Scientist: The target is L-dopachrome isomerase: MPFINSTVTVKLDKEKESTLKVELGKIIELLPGKSEDWLMVGFKDNYPLYFKGEKKDKAAFIEVKIFGSADKASKNKLVSAISSLMENELSIPKDCIYITVDEVSNWAWNGSLF

The starting nanobody, numbered sequentially along its chain, is: QVQLQESGGGLVQAGGSLRLSCAASGFTSDKDSGGWYRQAPGKEREFVAWIPYSGSTNYADSVKGRFTISRDNAKNTVYLQMNSLKPEDTAVYYCARADYSTPIEYFYWGQGTQVTVSS

Predicted structure:
Amino acid sequence: MPFINSTVTVKLDKEKESTLKVELGKIIELLPGKSEDWLMVGFKDNYPLYFKGEKKDKAAFIEVKIFGSADKASKNKLVSAISSLMENELSIPKDCIYITVDEVSNWAWNGSLF
Amino acid sequence: QVQLQESGGGLVQAGGSLRLSCAASGFTSDKDSGGWYRQAPGKEREFVAWIPYSGSTNYADSVKGRFTISRDNAKNTVYLQMNSLKPEDTAVYYCARADYSTPIEYFYWGQGTQVTVSS
């Protein structure tokens, strides 16, 4: 079960949110054993981000959480695809995009841990 | 319980071909994915190829263009066609399968099949 949360400094209208959601659904499948069927996607837009003490006009912090693990090569492909998506759709330079990929062993659904 | 049976490994000369099979039993759903990992002696297990139940196949860079993953849902079997084999492809090949019918996406692992490529 994966989760992708995108915190971005820019405004997301409904059309842009839908485009990003669709593309992130394709991107998660770069991880073997993950699919959009169990993917949760979240957005925080117009979010104030500071880096090196300065407020950023265009920046993003993307959190990817997965239950279990994935190989590093597949995770590199995933982060590259997310970075390109944010640059192409939101005009955020790749060097202003930070991404974490967390392999979470304790994941709960329906009131119980996996 | 889910069980995976690999077959098709063996000894082959460089430039040759092998086809690996991974038959699964004990799955209750046709919404599974599968793939292959390999481990050479003294090395970590590495990703080779993956086929989701609905989507694009994915390959390690070292095997793109030479290996093709496919599936036969009627036989509940995932295949790896390995062409233009090199001595560097020598490894134990492990099948992995994941089931999407529940929110838990565990891998199930096969016992492994030896592939040896002689020069």

Colleague: Every structure and binding change here is a computed prediction, not a laboratory measurement.

Scientist: With arginine in place of Tyr53 and glycine in place of Pro103, the nanobody binds about as well as before. True or false?

Colleague: False; predicted binding is far worse. In the starting design, our baseline, CDR2's Tyr53 hydrogen-bonds to target Asp37, and CDR3's Pro103 nestles against target Met1, Trp38 and Trp109. Glycine lacks proline's nonpolar ring and stiffness, which may matter, but the candidate has no reliable pose to inspect.

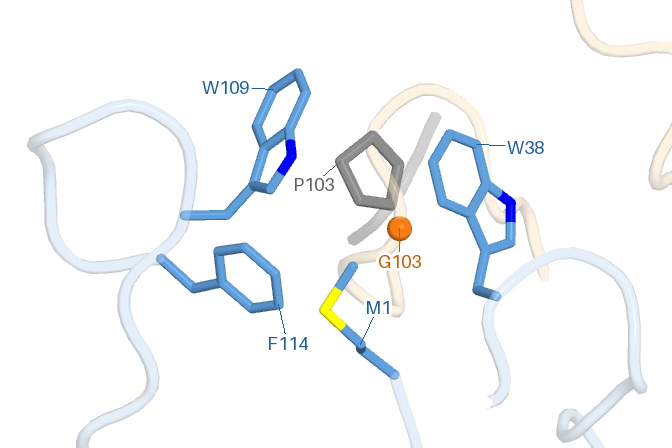
Glycine in place of Pro103, overlaid on the baseline pose near target Met1, Trp38 and Trp109, with the old side chain gray, the new orange and target residues blue. In every panel, a dashed line is a polar contact in that particular model; only those that persist from model to model count as bonds in the text.

Scientist: What is your verdict on glutamate in place of Pro103 with glutamine in place of Glu105?

Colleague: Unfavourable; modelled binding falls steeply. Binder Glu105 normally forms a salt bridge with target Lys34 and a hydrogen bond to the target's Met1 backbone. Glutamine cannot supply that charge, while the new glutamate would put one beside greasy side chains.

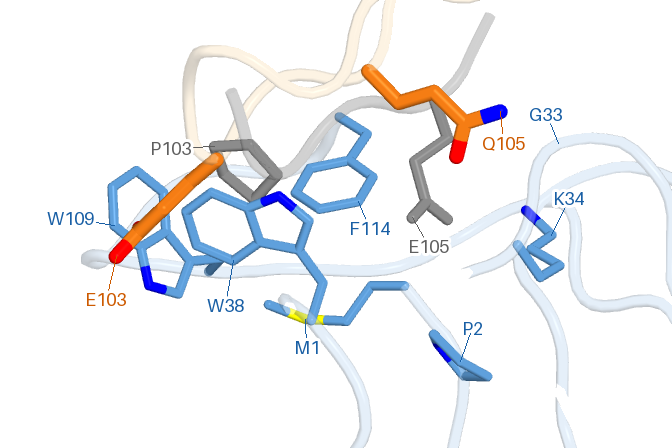
Glutamine in place of Glu105 and glutamate in place of Pro103, overlaid near target Met1, Lys34 and Trp38.

Scientist: Do valine in place of Thr102 and methionine in place of Pro103 improve recognition?

Colleague: No, predicted recognition worsens. Binder Thr102 hydrogen-bonds to target Trp38 through its backbone, as valine could too. Methionine is nonpolar but flexible, so loop shape may suffer, though the new contacts are uncertain.

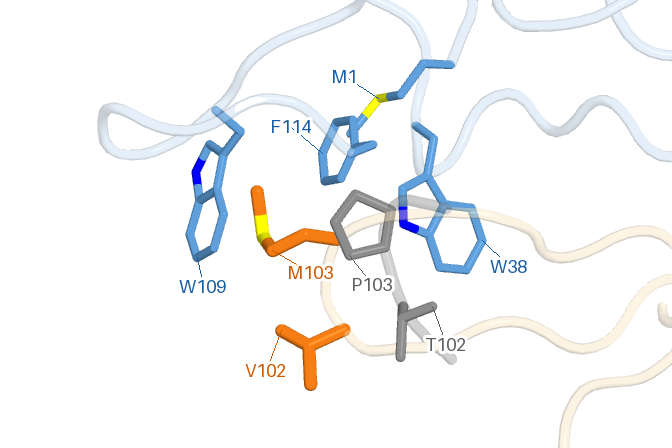
Methionine in place of Pro103 and valine in place of Thr102, near target Trp38 and Trp109.

Scientist: Do serine in place of Tyr100 and leucine in place of Pro103 hurt binding?

Colleague: Yes, badly, in the prediction. Binder Tyr100 lies along target Gly33, Lys34 and Ser35, its backbone bonding to target Trp38. Serine offers less surface and leucine changes the shape facing the target's tryptophans, but their effects cannot be separated.

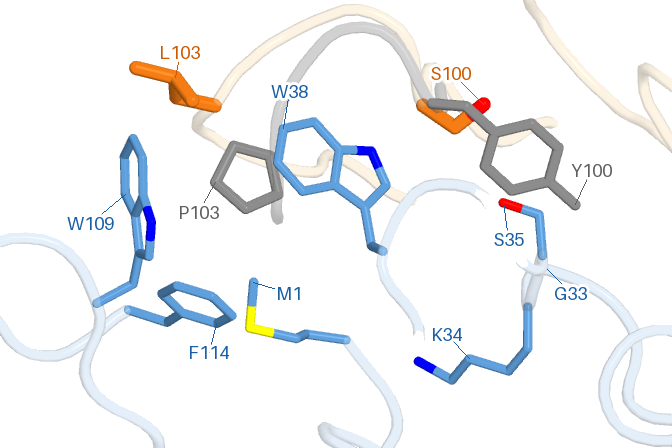
Serine in place of Tyr100 and leucine in place of Pro103, overlaid near target Gly33, Ser35 and Trp38.

Scientist: Do glycine in place of Pro103 and arginine in place of Tyr106 tighten or loosen the modelled complex?

Colleague: They loosen it greatly. Binder Tyr106 has no consistent target contact, making the missing proline ring the likelier cause, although arginine could disturb the loop indirectly.

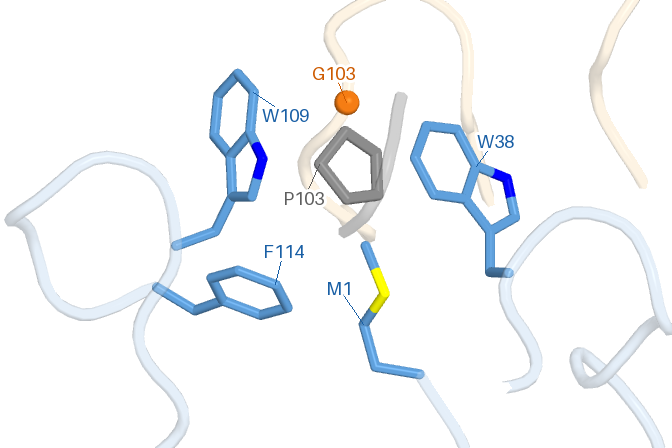
Glycine in place of Pro103, near target Met1, Trp38, Trp109 and Phe114.

Scientist: Phenylalanine in place of Tyr100, tyrosine in place of Thr102 and glycine in place of Pro103 leave binding about equal. True or false?

Colleague: False; computed binding is far weaker. CDR3 loses a hydroxyl, gains a bulky ring and gives up its proline, all around target Trp38, and no dependable arrangement emerges.

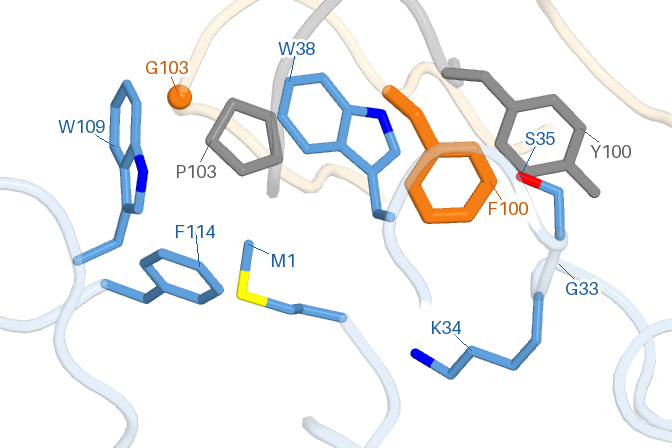
Phenylalanine in place of Tyr100 and glycine in place of Pro103, overlaid near target Gly33, Trp38 and Trp109.

Scientist: How do you judge just phenylalanine in place of Tyr100 and tyrosine in place of Thr102?

Colleague: Unfavourably; predicted binding drops, though less severely. The new tyrosine might crowd target Trp38. Since only binder Pro103 distinguishes this candidate from the previous one, the milder loss suggests that the proline itself contributes.

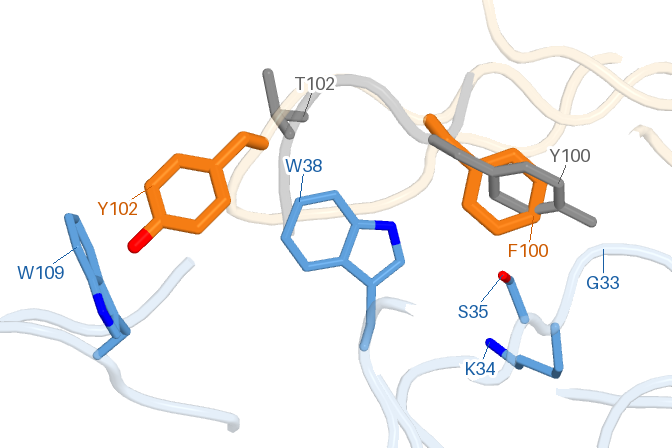
Phenylalanine in place of Tyr100 and tyrosine in place of Thr102, near target Ser35 and Trp38.

Scientist: Is recognition improved by methionine in place of Tyr53, asparagine in place of Thr102 and threonine in place of Pro103?

Colleague: No, it is expected to worsen sharply. Methionine cannot reproduce tyrosine's hydrogen bond to target Asp37, and threonine brings a hydroxyl to the nonpolar patch that proline covers. Either could contribute.

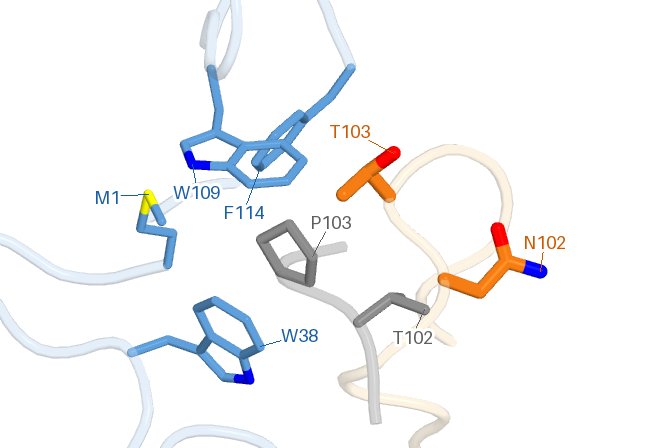
Threonine in place of Pro103 and asparagine in place of Thr102, overlaid near target Met1 and Trp38.

Scientist: Is there harm in threonine in place of Ser54, alanine in place of Asn58 and serine in place of Pro103?

Colleague: Yes, a large predicted loss. Binder Ser54 only grazes target Glu29, but binder Asn58 hydrogen-bonds to target Lys77, which alanine's side chain cannot do. Small, polar serine also seems a poor substitute for proline against the target's tryptophans.

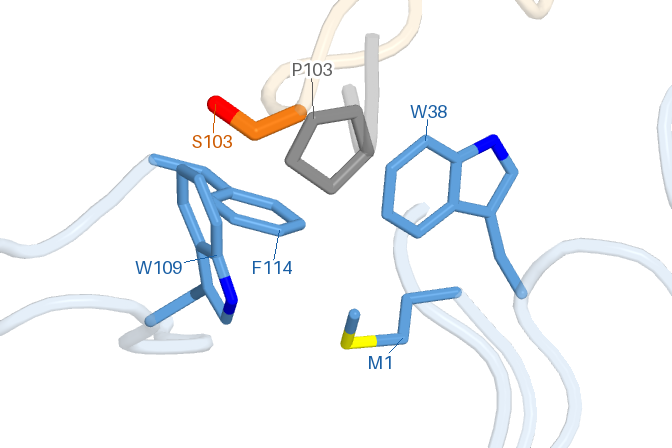
Serine in place of Pro103, overlaid near target Met1, Trp38 and Trp109.

Scientist: Is the complex tighter or looser with threonine in place of Glu105 and alanine in place of Phe107?

Colleague: Much looser, as modelled, so the starting design remains the baseline. Threonine is short and uncharged, ruling out the salt bridge to target Lys34, and alanine removes the ring resting on target Gly33.

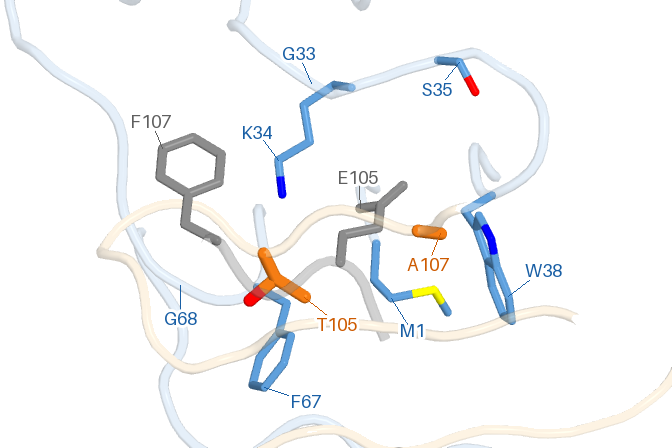
Threonine in place of Glu105 and alanine in place of Phe107, near target Met1, Gly33 and Lys34.

Scientist: Should serine in place of Pro52 with arginine in place of Asn58 be avoided?

Colleague: No, the pair boosts predicted binding and becomes the baseline. Where asparagine bonds to target Lys77, the longer arginine hydrogen-bonds to the target's Ser74 and Leu30 backbone, lying against that lysine despite their like charges. Binder position 52 makes no lasting contact either way. Elsewhere, binder Ile104 gains packing against target Phe67 and binder Glu105 bonds to target Ser35, while binder Tyr59 loses its backbone bond to target Lys77. Neither edit can take sole credit.

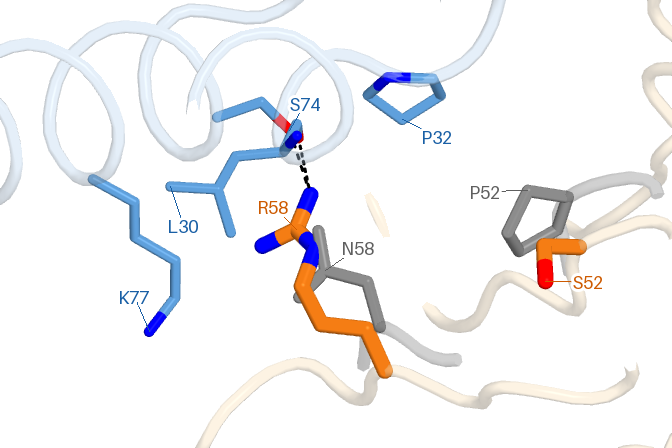
Arginine in place of Asn58 and serine in place of Pro52, near target Leu30, Ser74 and Lys77.

Scientist: Should I steer clear of leucine in place of Ala98, histidine in place of Tyr100 and valine in place of Glu105?

Colleague: Together, yes; computed binding plunges. Binder Ala98 and Tyr100 both touch target Gly33, and binder Glu105 hydrogen-bonds to target Met1 and Ser35. Valine's side chain cannot make those bonds, a plausible part of the loss.

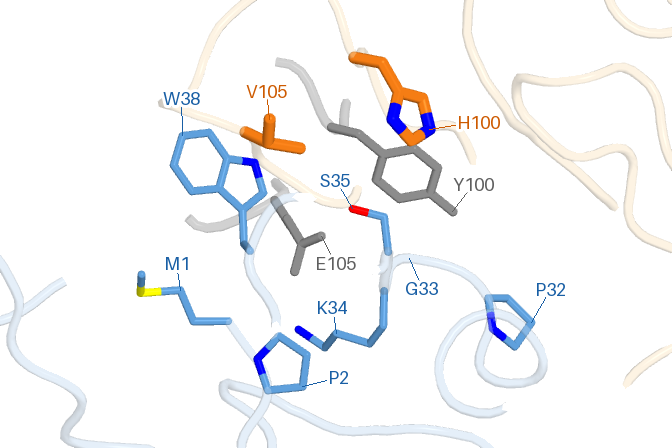
Valine in place of Glu105 and histidine in place of Tyr100, overlaid near target Met1, Gly33 and Ser35.

Scientist: Phenylalanine in place of Tyr100, glycine in place of Pro103 and alanine in place of Phe107 roughly match the baseline. True or false?

Colleague: False; expected binding is much poorer. The binder gives up a hydroxyl that bonds to the target's Gly33 backbone, the proline ring, and an aromatic cover over target Pro32 and Gly33. These losses may compound.

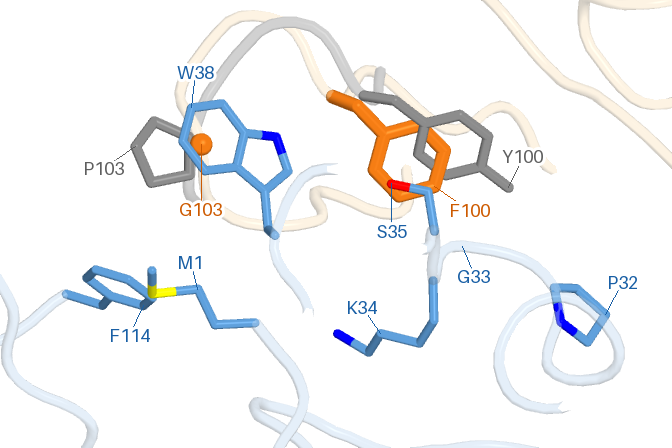
Phenylalanine in place of Tyr100 and glycine in place of Pro103, overlaid near target Met1, Gly33 and Trp38.

Scientist: Your verdict on asparagine in place of Arg58, phenylalanine in place of Tyr100 and serine in place of Thr102?

Colleague: Strongly unfavourable for predicted binding. The edits remove the arginine reaching target Leu30 and Ser74 and the hydroxyl reaching target Gly33. Still, these are a reversion and two mild swaps, and the contacts don't explain so large a drop.

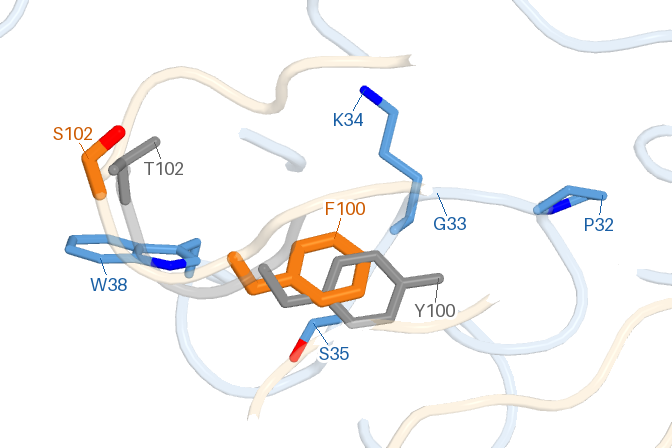
Phenylalanine in place of Tyr100 and serine in place of Thr102, near target Gly33 and Trp38.

Scientist: Do threonine in place of Ser101 and tyrosine in place of Phe107 confer better recognition?

Colleague: No, modelled recognition is far worse. Binder Ser101 merely brushes target Trp38, whereas binder Phe107 sits on target Pro32 and Gly33. An added hydroxyl may fit poorly there, or branched threonine may strain the loop; without a trustworthy pose, both remain guesses.

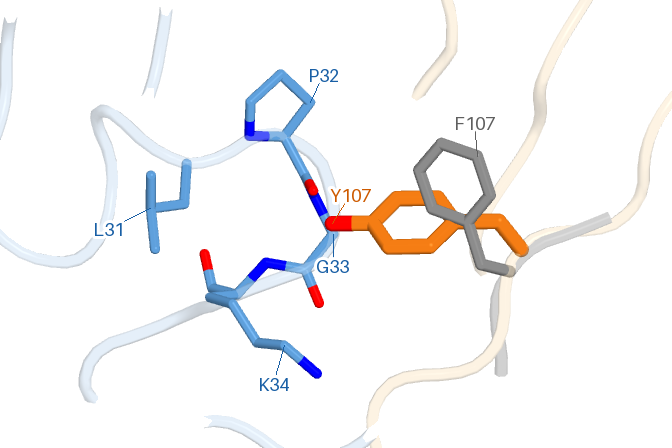
Tyrosine in place of Phe107, overlaid near target Pro32 and Gly33.

Scientist: Does asparagine in place of Arg58 with valine in place of Ala98 hurt?

Colleague: No, it helps predicted binding, and both edits enter the baseline. Valine keeps alanine's contact with target Gly33, perhaps filling the space more snugly. Asparagine rests against target Leu30, giving up arginine's hydrogen bonds but removing a positive charge beside target Lys77. Binder Tyr59 regains its backbone bond to that lysine, while binder Tyr37 lets go of target Asp71. Asparagine also appears in poorer candidates, so valine may be the more useful edit.

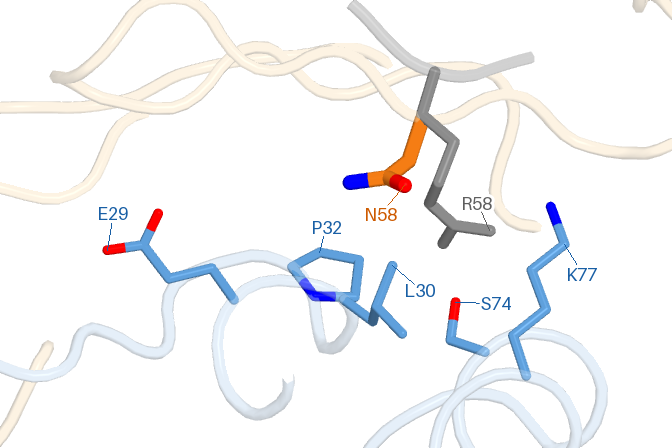
Asparagine in place of Arg58, near target Leu30, Ser74 and Lys77.

Scientist: Do valine in place of Trp50, asparagine in place of Ser52 and tryptophan in place of Thr102 tighten or loosen things?

Colleague: The computed complex loosens drastically. Binder Trp50 spreads over target Pro32 and Gly33, a surface valine is probably too small to cover. Binder Ser52 hardly reaches target Glu29, and the new tryptophan could crowd target Trp38.

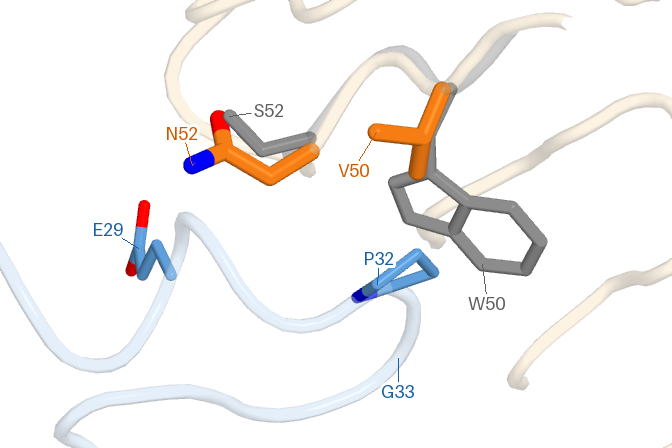
Valine in place of Trp50 and asparagine in place of Ser52, overlaid near target Glu29, Pro32 and Gly33.

Scientist: Should histidine in place of Ser54, glycine in place of Tyr100 and glycine in place of Thr102 be avoided?

Colleague: No, predicted binding rises, making this the baseline. Histidine is long enough to lean on target Glu29 and hydrogen-bond to it. Binder Gly102 keeps the backbone bond to target Trp38, which needs no side chain, and binder Tyr37 recovers target Asp71. Yet binder Gly100 retains none of tyrosine's contacts, binder Phe107 leaves target Gly33, and binder Glu105 loses contacts with target Ser35 and Trp38. Histidine may outweigh those losses, or the glycines may relax the loop.

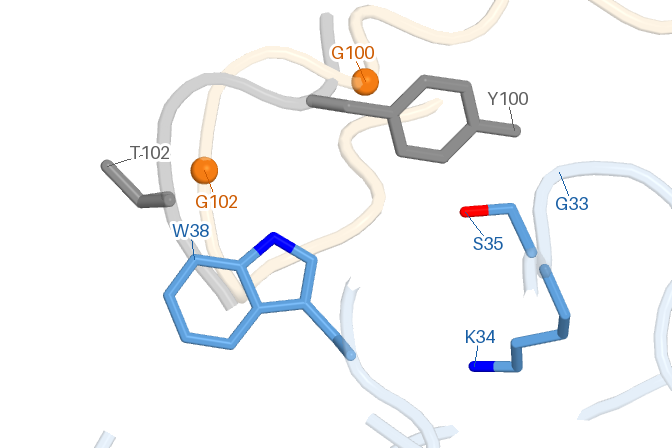
Glycine in place of both Tyr100 and Thr102, near target Gly33, Lys34, Ser35 and Trp38.

Scientist: Leucine in place of Tyr53, tyrosine in place of Glu105 and valine in place of Phe107 make little difference. True or false?

Colleague: False; predicted binding is far weaker. Leucine cannot keep the hydrogen bond to target Asp37, tyrosine lacks the charge that pairs with target Lys34, and valine offers target Pro32 less surface. Any of these could matter.

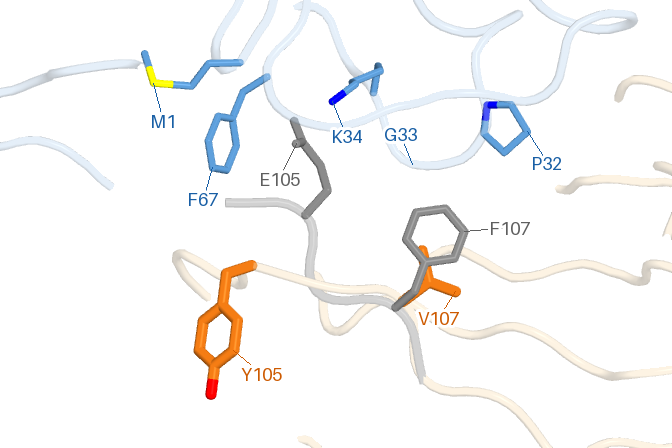
Tyrosine in place of Glu105 and valine in place of Phe107, overlaid near target Met1, Pro32 and Lys34.

Scientist: Which candidate ranks best overall?

Colleague: The one with serine in place of Pro52, histidine in place of Ser54, valine in place of Ala98, and glycine in place of both Tyr100 and Thr102. Its predicted binding is far better than the starting design's, with moderate confidence in the interface.

Its sequence is: QVQLQESGGGLVQAGGSLRLSCAASGFTSDKDSGGWYRQAPGKEREFVAWISYHGSTNYADSVKGRFTISRDNAKNTVYLQMNSLKPEDTAVYYCARVDGSGPIEYFYWGQGTQVTVSS

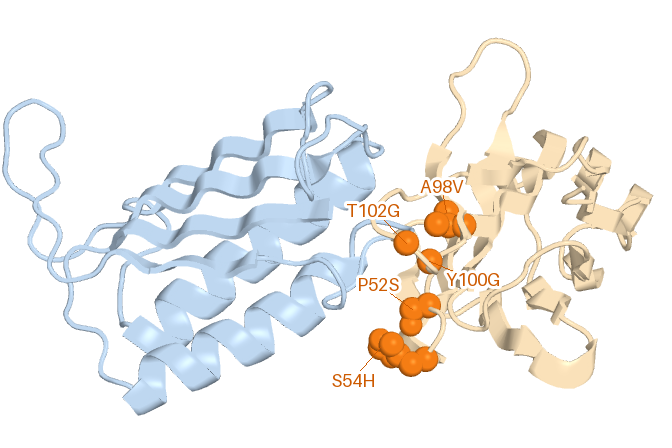
The whole final complex, with the target pale blue, the binder pale orange and side chains that differ from the start as orange spheres.

Scientist: What does this target want from a binder?

Colleague: In CDR3, the predictions favour a rigid, nonpolar Pro103 against target Met1, Trp38, Trp109 and Phe114, a hydrophobic Ile104 beside target Phe67, and an acidic Glu105 for target Lys34. Around target Pro32 and Gly33, they favour the binder's aromatic Phe47, Trp50 and Phe107, plus compact Val98. Polar partners complete the site: binder Tyr53 and Lys31 for target Asp37, binder His54 for target Glu29, binder Tyr37 for target Asp71, and binder Asp61 for target Lys77.

Binder positions 100 and 102 can do without side chains, at least alongside His54. The predictions argue against adding bulk at 102 or replacing the binder's Trp50, Tyr53, Glu105, Phe107 and especially Pro103, though most of that evidence comes from combined edits.